Designing a minibinder against a DUF192 domain-containing protein

The target is a DUF192 domain-containing protein from the bacterial candidate phyla. The binder is a helical minibinder of 68 residues.

Target sequence: MRAAKYILLIIAVAAVWWFSSPAPPPISNSTPTLTLGGQEFLVEIADSPAEQIQGLSGRQSLCETCGMLFVFPEARVRSFWMKDMNFPLDIIFIRGGKITEVFADVPIPSGGNIRTVESTEPADQVLELNAGGAKKFGIEPGDPVELPGSESLLGR

Starting binder: KVTRADLEEKFKTSTADEFIAWLRENLPNKPIDEELVKAIKWLFSSDPGRSGPSPDLDILVDYLLENQ

The predicted pose of the binder on its target:
């Protein structure tokens, strides 16, 4: 009776250690990454109208290697604005996994003046970063964007 | 059939609650969940004049007209 009790306790402790080990990250896209210029960014995906309308508005800050990726069902000329933003942004237009335009250092609203940027080419995605991110990481028009969950053969 | 001009005019002339009620009546097959209701209300409160083009209104209108 006592020996069997200790054996069961030892097995339970080992089972707790086994199930308490960090599992490998799931293949889910709950906090996806985006690779641009060899730098990995943690991005929030805005792919619903509610998320896209909200954007980063009202946020107090964004980490230096964080961003928001807006995903649209089709490529169009798009306008983006700084309504209710608390920090400046780099606004980056994307089509077919390539950057088409970079609007750097777009300022927050001042004196009721809300800055709006408009793409000159159709875009199917838009990436918002902290202002200065594009310069710091050498992000330029024509650069490839490596999207979450896709297998890239670019550069092969 | 509801058009972009219908939506833009209704946005200009309604309260948020009137607009949402109108959408549910005139686009009954288009999902308008709690998160979208919050976003619409924010859009109305953040531009009380509603006097010019709005990137966020364009996002909303594109969603509402998708597959109509």
């Amino acid at each position: 009776m006592r020996a069997a009790k200790y054996i069961l306790l030892i097995i339970a402790v080992a089972a707790v250690w086994w199930f308490s080990s960090p599992a490998p990250p799931p293949i889910s896209n709950s906090t996806p990454t985006l690779t641009l210029g060899g730098q990995e960014f943690l991005v929030e995906i805005a792919d619903s109208p509610a998320e896209q309308i909200q954007g980063l508005s009202g946020r107090q800050s964004l980490c230096e290697t964080c961003g928001m990726l807006f995903v649209f069902p089709e490529a169009r000329v798009r306008s983006f604005w700084m309504k209710d933003m608390n920090f400046p942004l780099d606004i980056i237009f994307i089509r077919g996994g390539k950057i088409t335009e970079v609007f750097a250092d777009v300022p927050i609203p001042s004196g009721g003046n809300i800055r709006t940027v408009e793409s000159t080419e159709p875009a199917d995605q838009v990436l918002e970063l902290n202002a200065g991110g594009a310069k710091k990481f050498g992000i330029e028009p024509g650069d490839p964007v490596e999207l979450p969950g896709s297998e890239s053969l670019l550069g092969r | 059939k509801v058009t972009r001009a219908d939506l833009e005019e209704k946005f200009k002339t309604s309260t948020a609650d009137e607009f949402i009620a109108w959408l549910r009546e005139n686009l009954p097959n288009k999902p308008i969940d709690e998160e979208l209701v919050k976003a619409i209300k924010w859009l109305f409160s953040s531009d009380p004049g509603r006097s010019g083009p709005s990137p966020d209104l364009d996002i909303l209108v594109d969603y509402l007209l998708e597959n109509q």

The site combines a helical stretch of the target (P49, A50, Q52, I53), a strand (S79, F80, W81) and loop residues R76, K83 and D84. The binder meets it mainly with helix 3 (L36, A39, W42, S46) and helix 4 (P55, D56, I59, D62, Y63). All structures and effects on binding described here come from prediction, not from laboratory measurement. Each mutant alters the binder and is compared with the baseline, the best design so far.

A39V enlarges a helix 3 alanine that rests against target A50 and I53. Predicted affinity decreases. The valine keeps A50 but not I53, and binder L36 loses target P49. A side chain that branches so near the backbone probably fits this close approach poorly, and the mutation is dropped.

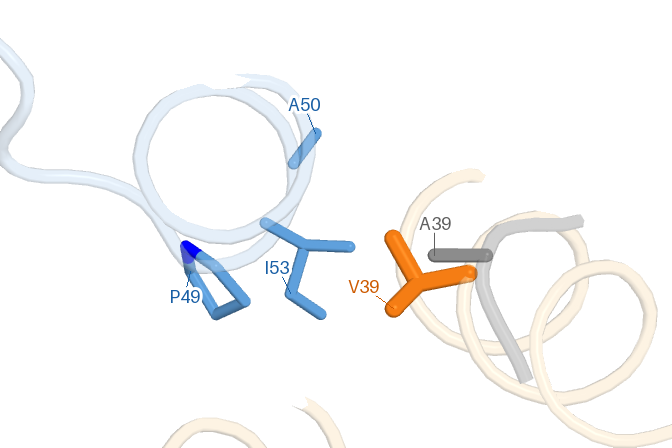
A39V near target P49, A50 and I53, with the old side chain gray, the new one orange and target residues blue. These views use one predicted model apiece and draw its polar contacts as dashes; only those that persist from model to model count as bonds in the text.

L36G and A39G remove the side chains that cover target P49, A50 and I53. The mutant comes out far behind in the prediction, which cannot place it reliably on the target. Glycine offers little nonpolar surface and tends to loosen helices, so both packing and fold may suffer, though the two mutations cannot be judged separately.

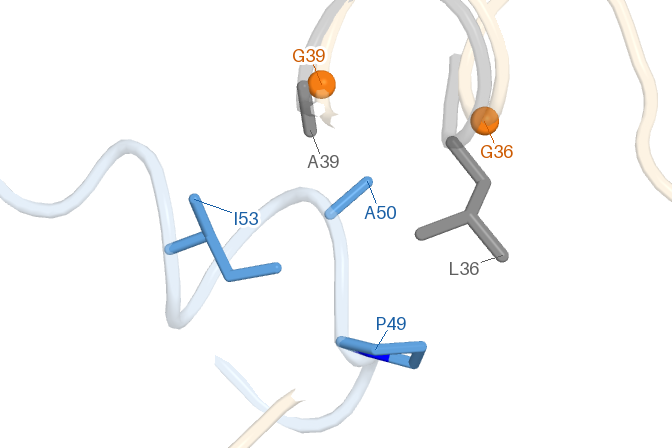
L36G and A39G, overlaid on the baseline pose, with target P49, A50 and I53.

S45E replaces a helix 3 serine that has no lasting contact with the target. It is predicted to boost binding and enters the baseline. The glutamate makes no stable contact either, so the interface does not explain the gain. Glutamate generally suits a helix better than serine, which may contribute.

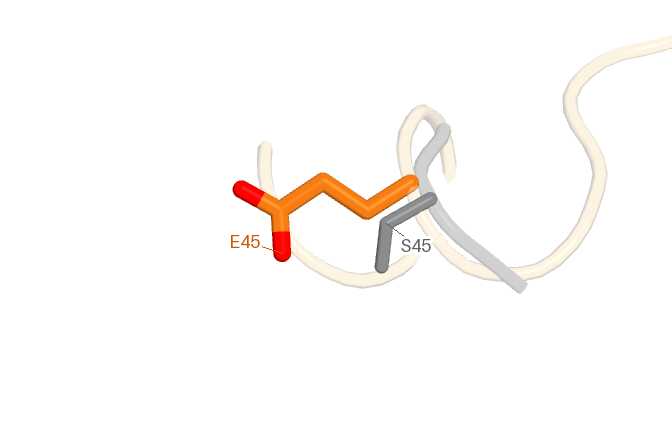
S45E, with no target residue near enough to draw.

D56P changes a helix 4 aspartate that lies against target I53 and W81 and hydrogen-bonds to W81. Predicted affinity is essentially unchanged, and the baseline stays. Proline keeps both neighbors without the hydrogen bond, while binder L36 gains target A50. The bond appears dispensable, and proline is often tolerated in the first turn of a helix.

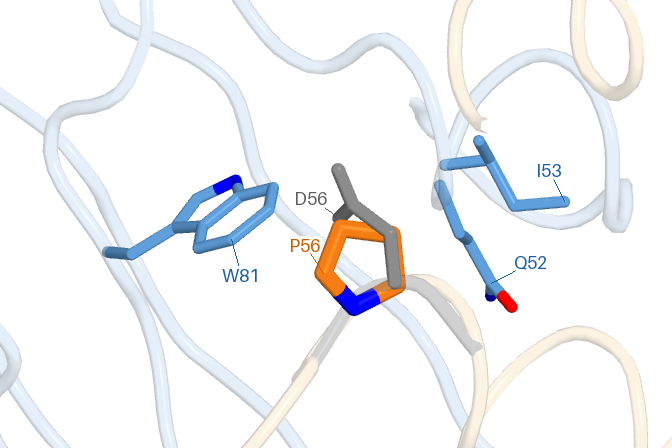
D56P with target Q52, I53 and W81.

P55E puts a charge in place of the proline that sits on target S79, F80 and W81. This is predicted to impair binding severely. The glutamate keeps S79 and forms a salt bridge with target R78, but leaves F80 and W81. Binder D56 also loses W81, and binder S46 loses its backbone hydrogen bond to target K83. Although binder W42 gains contacts, an exposed ion pair seems a poor substitute for a compact ring against this aromatic stretch.

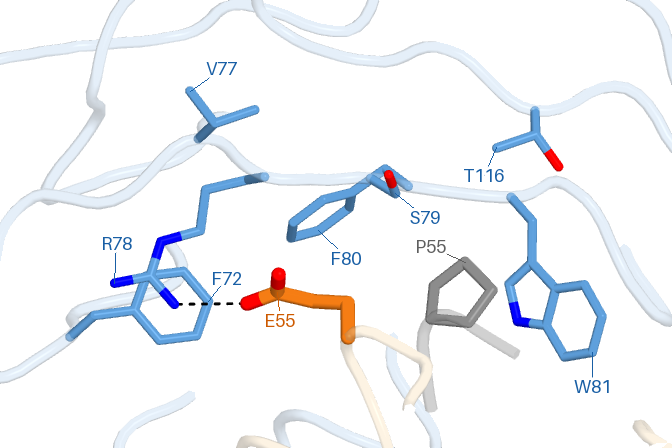
P55E beside target R78, S79, F80 and W81.

P53S alters a binder loop proline that only grazes target W81. The mutant comes out level in the prediction and is not kept. The serine has no persistent contact, and small changes elsewhere include binder E66 reaching target P73. This loop position probably contributes little.

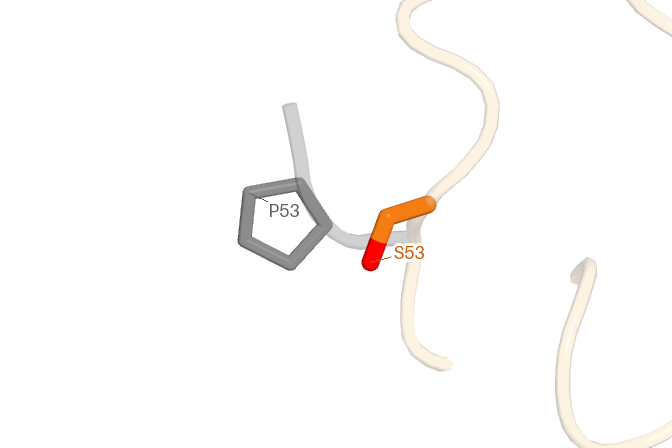
Binder P53S, with the old binder overlaid on the new pose and no target residue in range.

S14A, in a loop, is paired with L43I, in helix 3. Neither original residue touches the target consistently. Predicted affinity increases, and both join S45E in the baseline. A14 remains out of contact, whereas I43 now meets target I53. Extra nonpolar packing is a plausible cause, but neither mutation is tested alone.

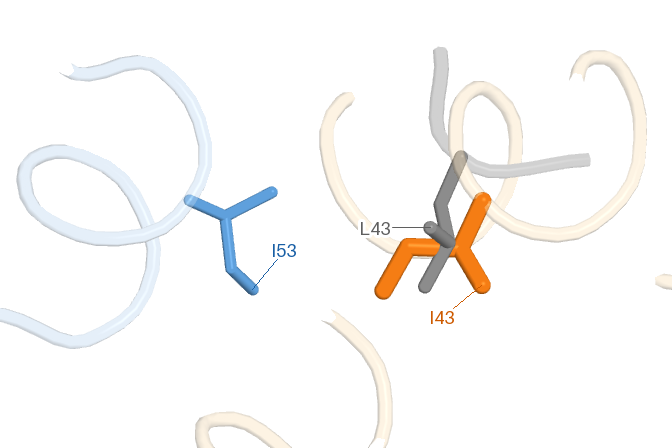
L43I with target I53.

A39K and W42Q replace the alanine against target A50 and I53 and the tryptophan against target I53, K83 and D84. Together they are predicted to diminish binding. The lysine keeps the alanine's partners and hydrogen-bonds to target Q54, but the glutamine makes no regular contact. Binder I43 loses target I53, and binder I59 loses target P49. Thinner coverage of the target helix may be responsible.

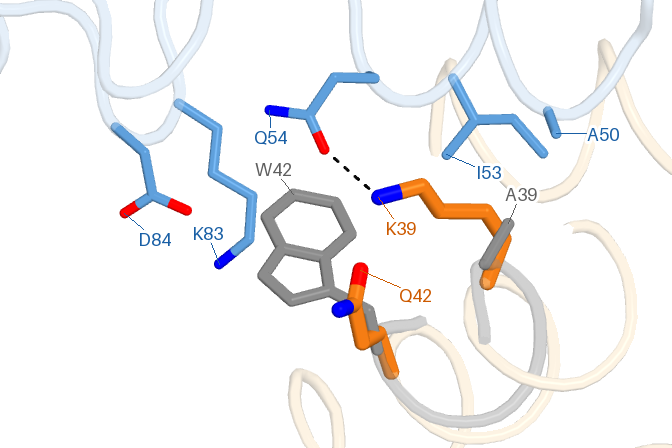
A39K and W42Q with target A50, I53, Q54, K83 and D84.

W42D changes only that tryptophan, with its contacts to target I53, K83 and D84. The prediction shows no real difference, and W42 stays. The aspartate does not engage the target, while binder D62 settles against target R76. A large contact need not be an essential one, and losing the ring is probably not the whole explanation for the previous result.

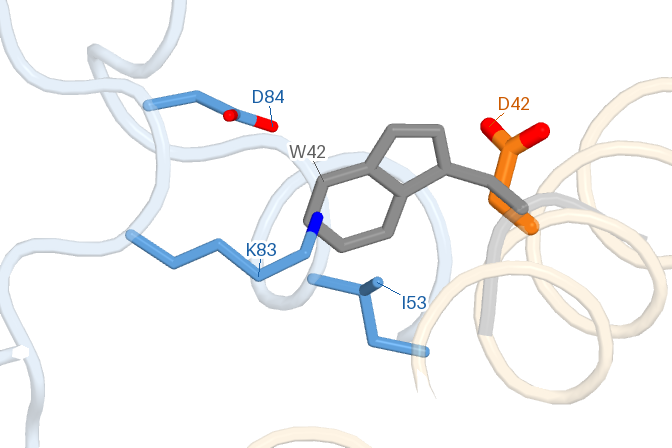
W42D with target I53, K83 and D84.

N29G changes a loop residue that is out of contact, while D56P again replaces the aspartate touching target I53 and hydrogen-bonded to target W81. The pair is predicted to improve binding, and both enter the baseline. P56 lies against I53 and W81, and G29 makes no contact. Binder W42 gains W81 and a hydrogen bond to target D84, though binder I59 loses target P49. Since D56P alone was neutral on an earlier baseline, the gain may come from glycine easing a turn or from the combination.

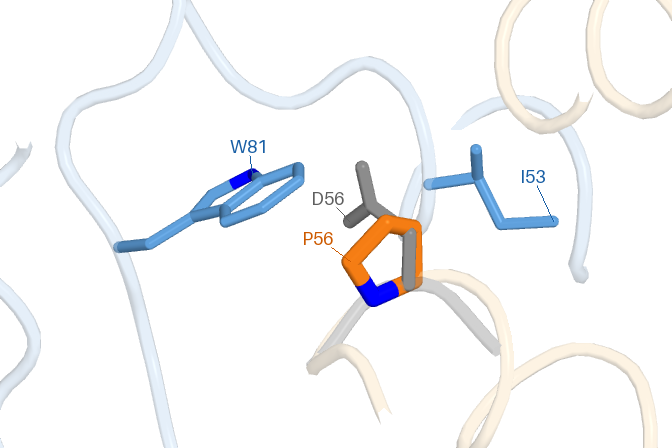
D56P with target I53 and W81.

F11Y alters a helix 1 residue with no steady partner on the target, and A39K again lengthens the alanine against target A50 and I53. Predicted affinity holds about even, so neither is kept. Y11 stays clear of the target. K39 retains both neighbors and bonds to target Q54, while binder W42 loses its bond to target D84. Lysine can apparently be accommodated, perhaps because its slender chain carries the charge beyond the nonpolar patch.

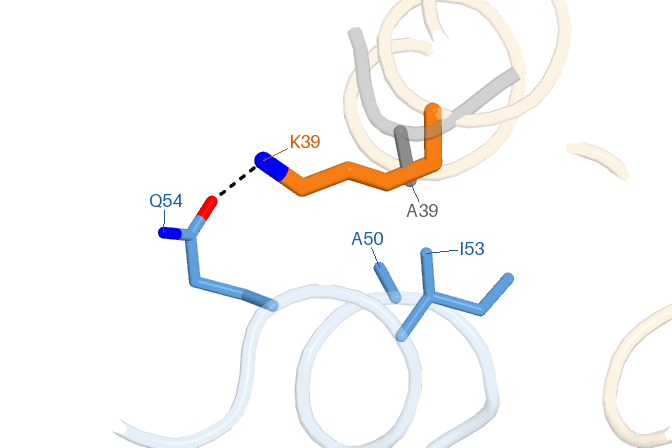
A39K, from the mutant with F11Y, beside target A50, I53 and Q54.

A39K, at the same contact with target A50 and I53, is now combined with G49T, in a binder loop that does not engage the target. This mutant comes out behind in the prediction. K39 behaves as before and T49 makes no contact. Binder D62 gains a salt bridge to target R78, but binder S54 loses target W81 and the W42 bond to target D84 disappears. Given the preceding result, the loop may need the flexibility of glycine, although G49T is not isolated.

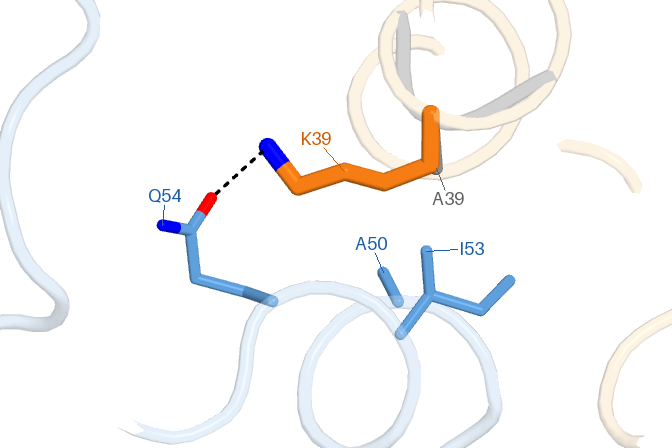
A39K, from the mutant with G49T, beside target A50, I53 and Q54, with the old binder overlaid.

A14S restores the loop serine, and K41P places proline in helix 3. Neither original residue has a stable target contact. Predicted affinity decreases sharply, and no trustworthy complex emerges. Earlier designs docked with S14, so proline is the likelier cause: in mid-helix it removes a backbone hydrogen bond and could distort a main binding element.

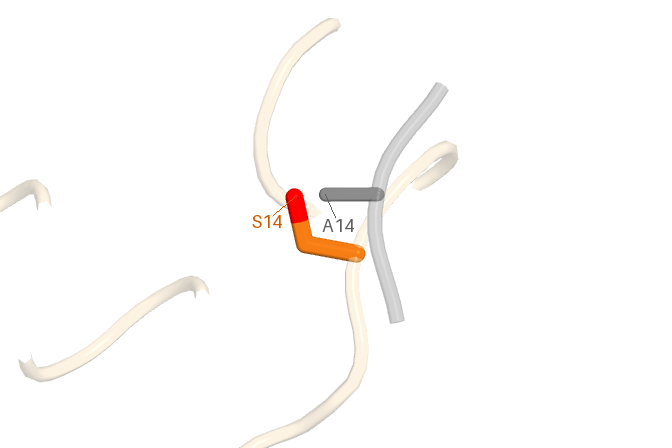
A14S, overlaid on the baseline pose, with no target residue close by.

S54P changes a loop serine touching target W81, and N67G changes a noncontacting residue near the binder's end. They are predicted to leave binding much as it was and are not adopted. P54 keeps W81 and G67 touches nothing. Binder I59 and L60 gain target F72 and I53 respectively, while binder P55 loses target F80, so gains and losses may cancel.

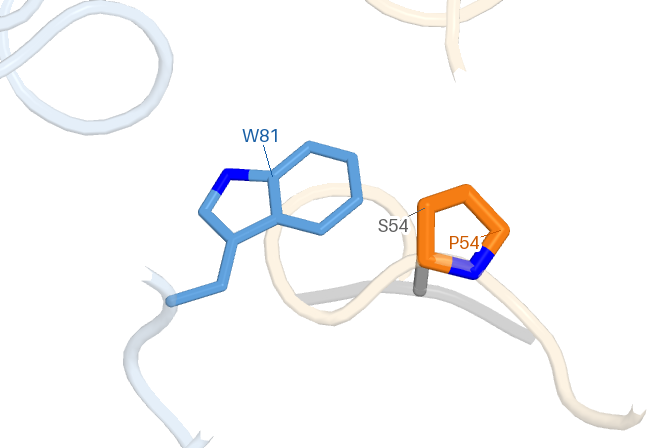
S54P, from the mutant with N67G, with target W81.

L36I reshapes the leucine on target P49, and A39D charges the alanine against target A50 and I53. The pair is predicted to diminish binding greatly. I36 keeps P49, but D39 holds only I53. Binder I43 loses target I53, binder S54 loses target W81, and the W42 bond to target D84 goes. Unlike lysine, aspartate holds its charge close to the backbone, probably a costly arrangement against a nonpolar surface. L36I may also contribute.

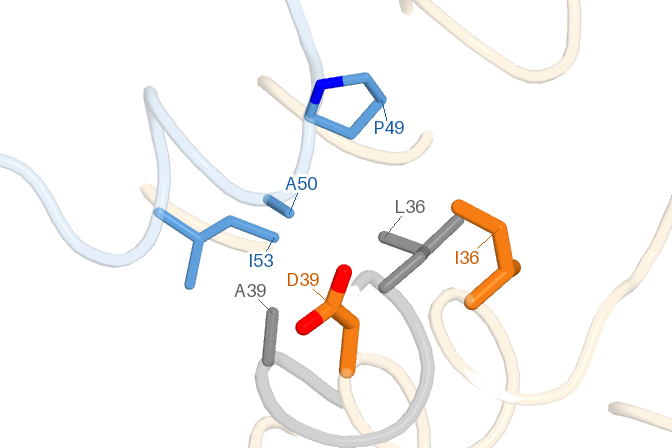
L36I and A39D with target P49, A50 and I53.

S54P alone revisits the serine beside target W81. The mutant is on a par with the baseline in the prediction and is set aside. Proline preserves that contact, and binder W42 and E45 gain backbone hydrogen bonds to target K83. Either residue seems adequate here, and added hydrogen bonds evidently need not raise predicted affinity.

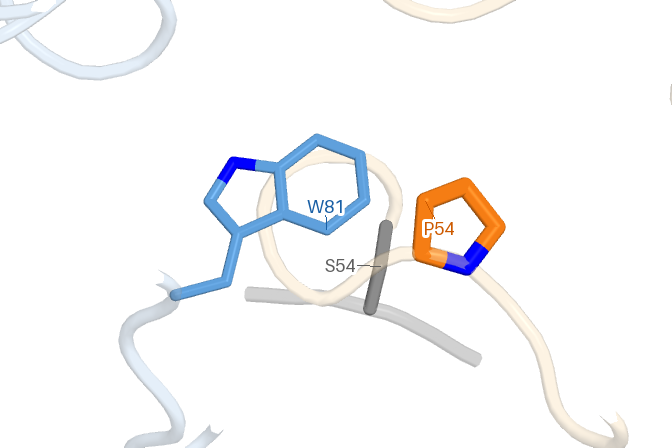
S54P alone with target W81, the old binder overlaid on the new pose.

L36F and L60F enlarge two leucines, the first on target P49 and the second just brushing target I53. The mutant falls far behind in the prediction, with no dependable docked arrangement. The rigid rings may crowd the interface or the binder's own helices, but there are no reliable contacts to show which.

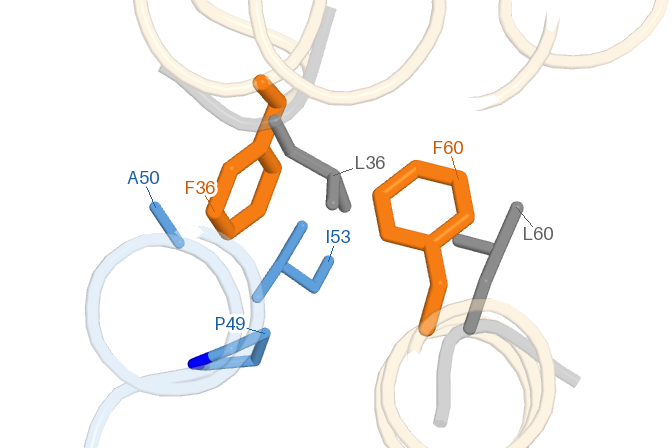
L36F and L60F, overlaid on the baseline pose, with target P49, A50 and I53.

S46F replaces a serine that now only skims target K83, and E66A removes a glutamate lightly touching target P73. They are predicted to impair binding substantially. F46 reaches target W81 and K83, A66 makes no contact, and binder S54 loses W81. The ring may displace the loop beside W81, although the lost glutamate could matter too.

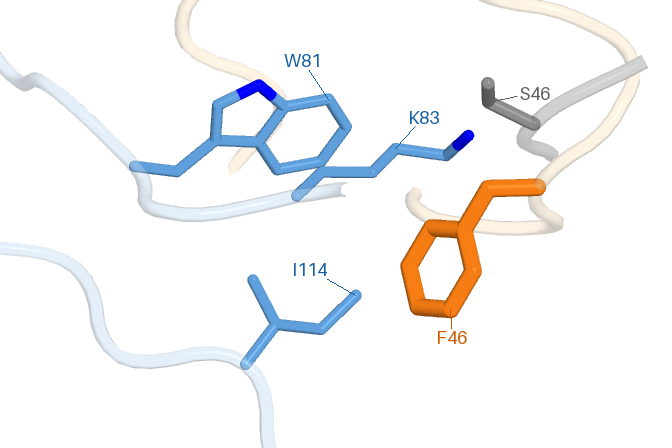
S46F with target W81, K83 and I114.

W42Y changes the tryptophan that touches target I53, W81 and K83 and hydrogen-bonds to target D84, while P53I changes a binder loop residue without steady contact. Predicted affinity scarcely moves, and the baseline stands. Tyrosine keeps target I53 and the D84 bond, the new isoleucine makes no contact, and binder S46 meets target K83. This agrees with the earlier tolerance at both positions.

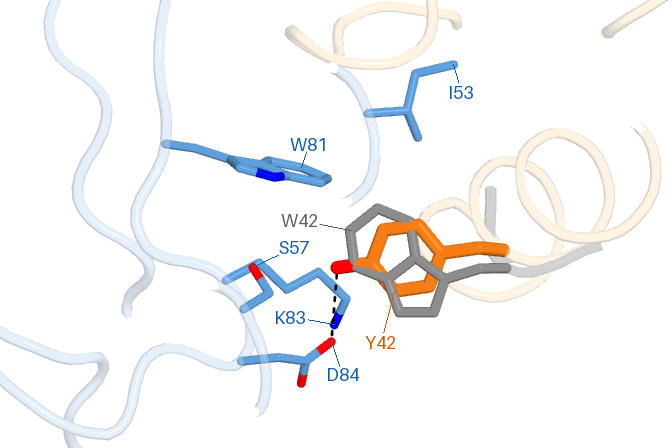
W42Y with target I53, S57, W81, K83 and D84.

The best design carries S14A, N29G, L43I, S45E and D56P. It comes out far ahead of the starting binder in the prediction, with a confidently modelled interface.

Final binder: KVTRADLEEKFKTATADEFIAWLRENLPGKPIDEELVKAIKWIFESDPGRSGPSPPLDILVDYLLENQ

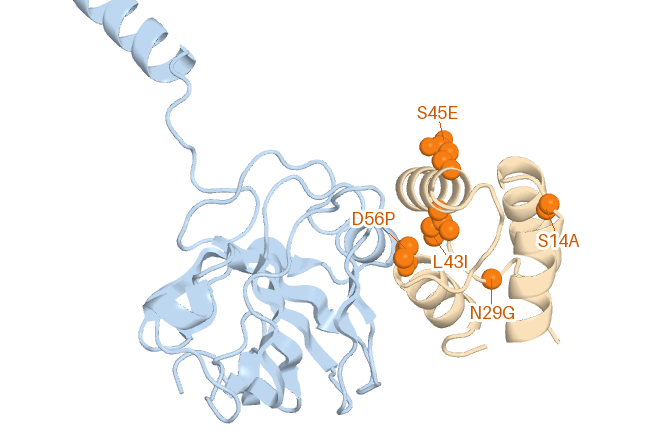
The final complex, with the target pale blue, the binder pale orange and the side chains that differ from the start as orange spheres.

The predictions favor close, largely nonpolar coverage of two target patches. On the helix bearing P49, A50 and I53, they favor binder leucine at 36 and alanine at 39, supported by I43, I59 and Y63. On the strand bearing S79, F80 and W81, they favor proline at binder position 55, flanked by serine or proline at 54 and proline or aspartate at 56. Binder D62 forms a salt bridge with target R76 in the final model, though it is never varied. Position 42 is permissive despite its broad contacts, and some gains involve residues that make no steady target contact, such as E45.

The predictions disfavor valine at binder position 39 and glutamate at 55. With less certainty, because the mutations come in pairs, they also disfavor aspartate at 39, glycines at 36 and 39, phenylalanines at 36, 46 and 60, threonine at 49 and proline in the middle of helix 3. Overall, they favor preserving the snug fit around target I53 and W81 over adding bulk or polar bonds.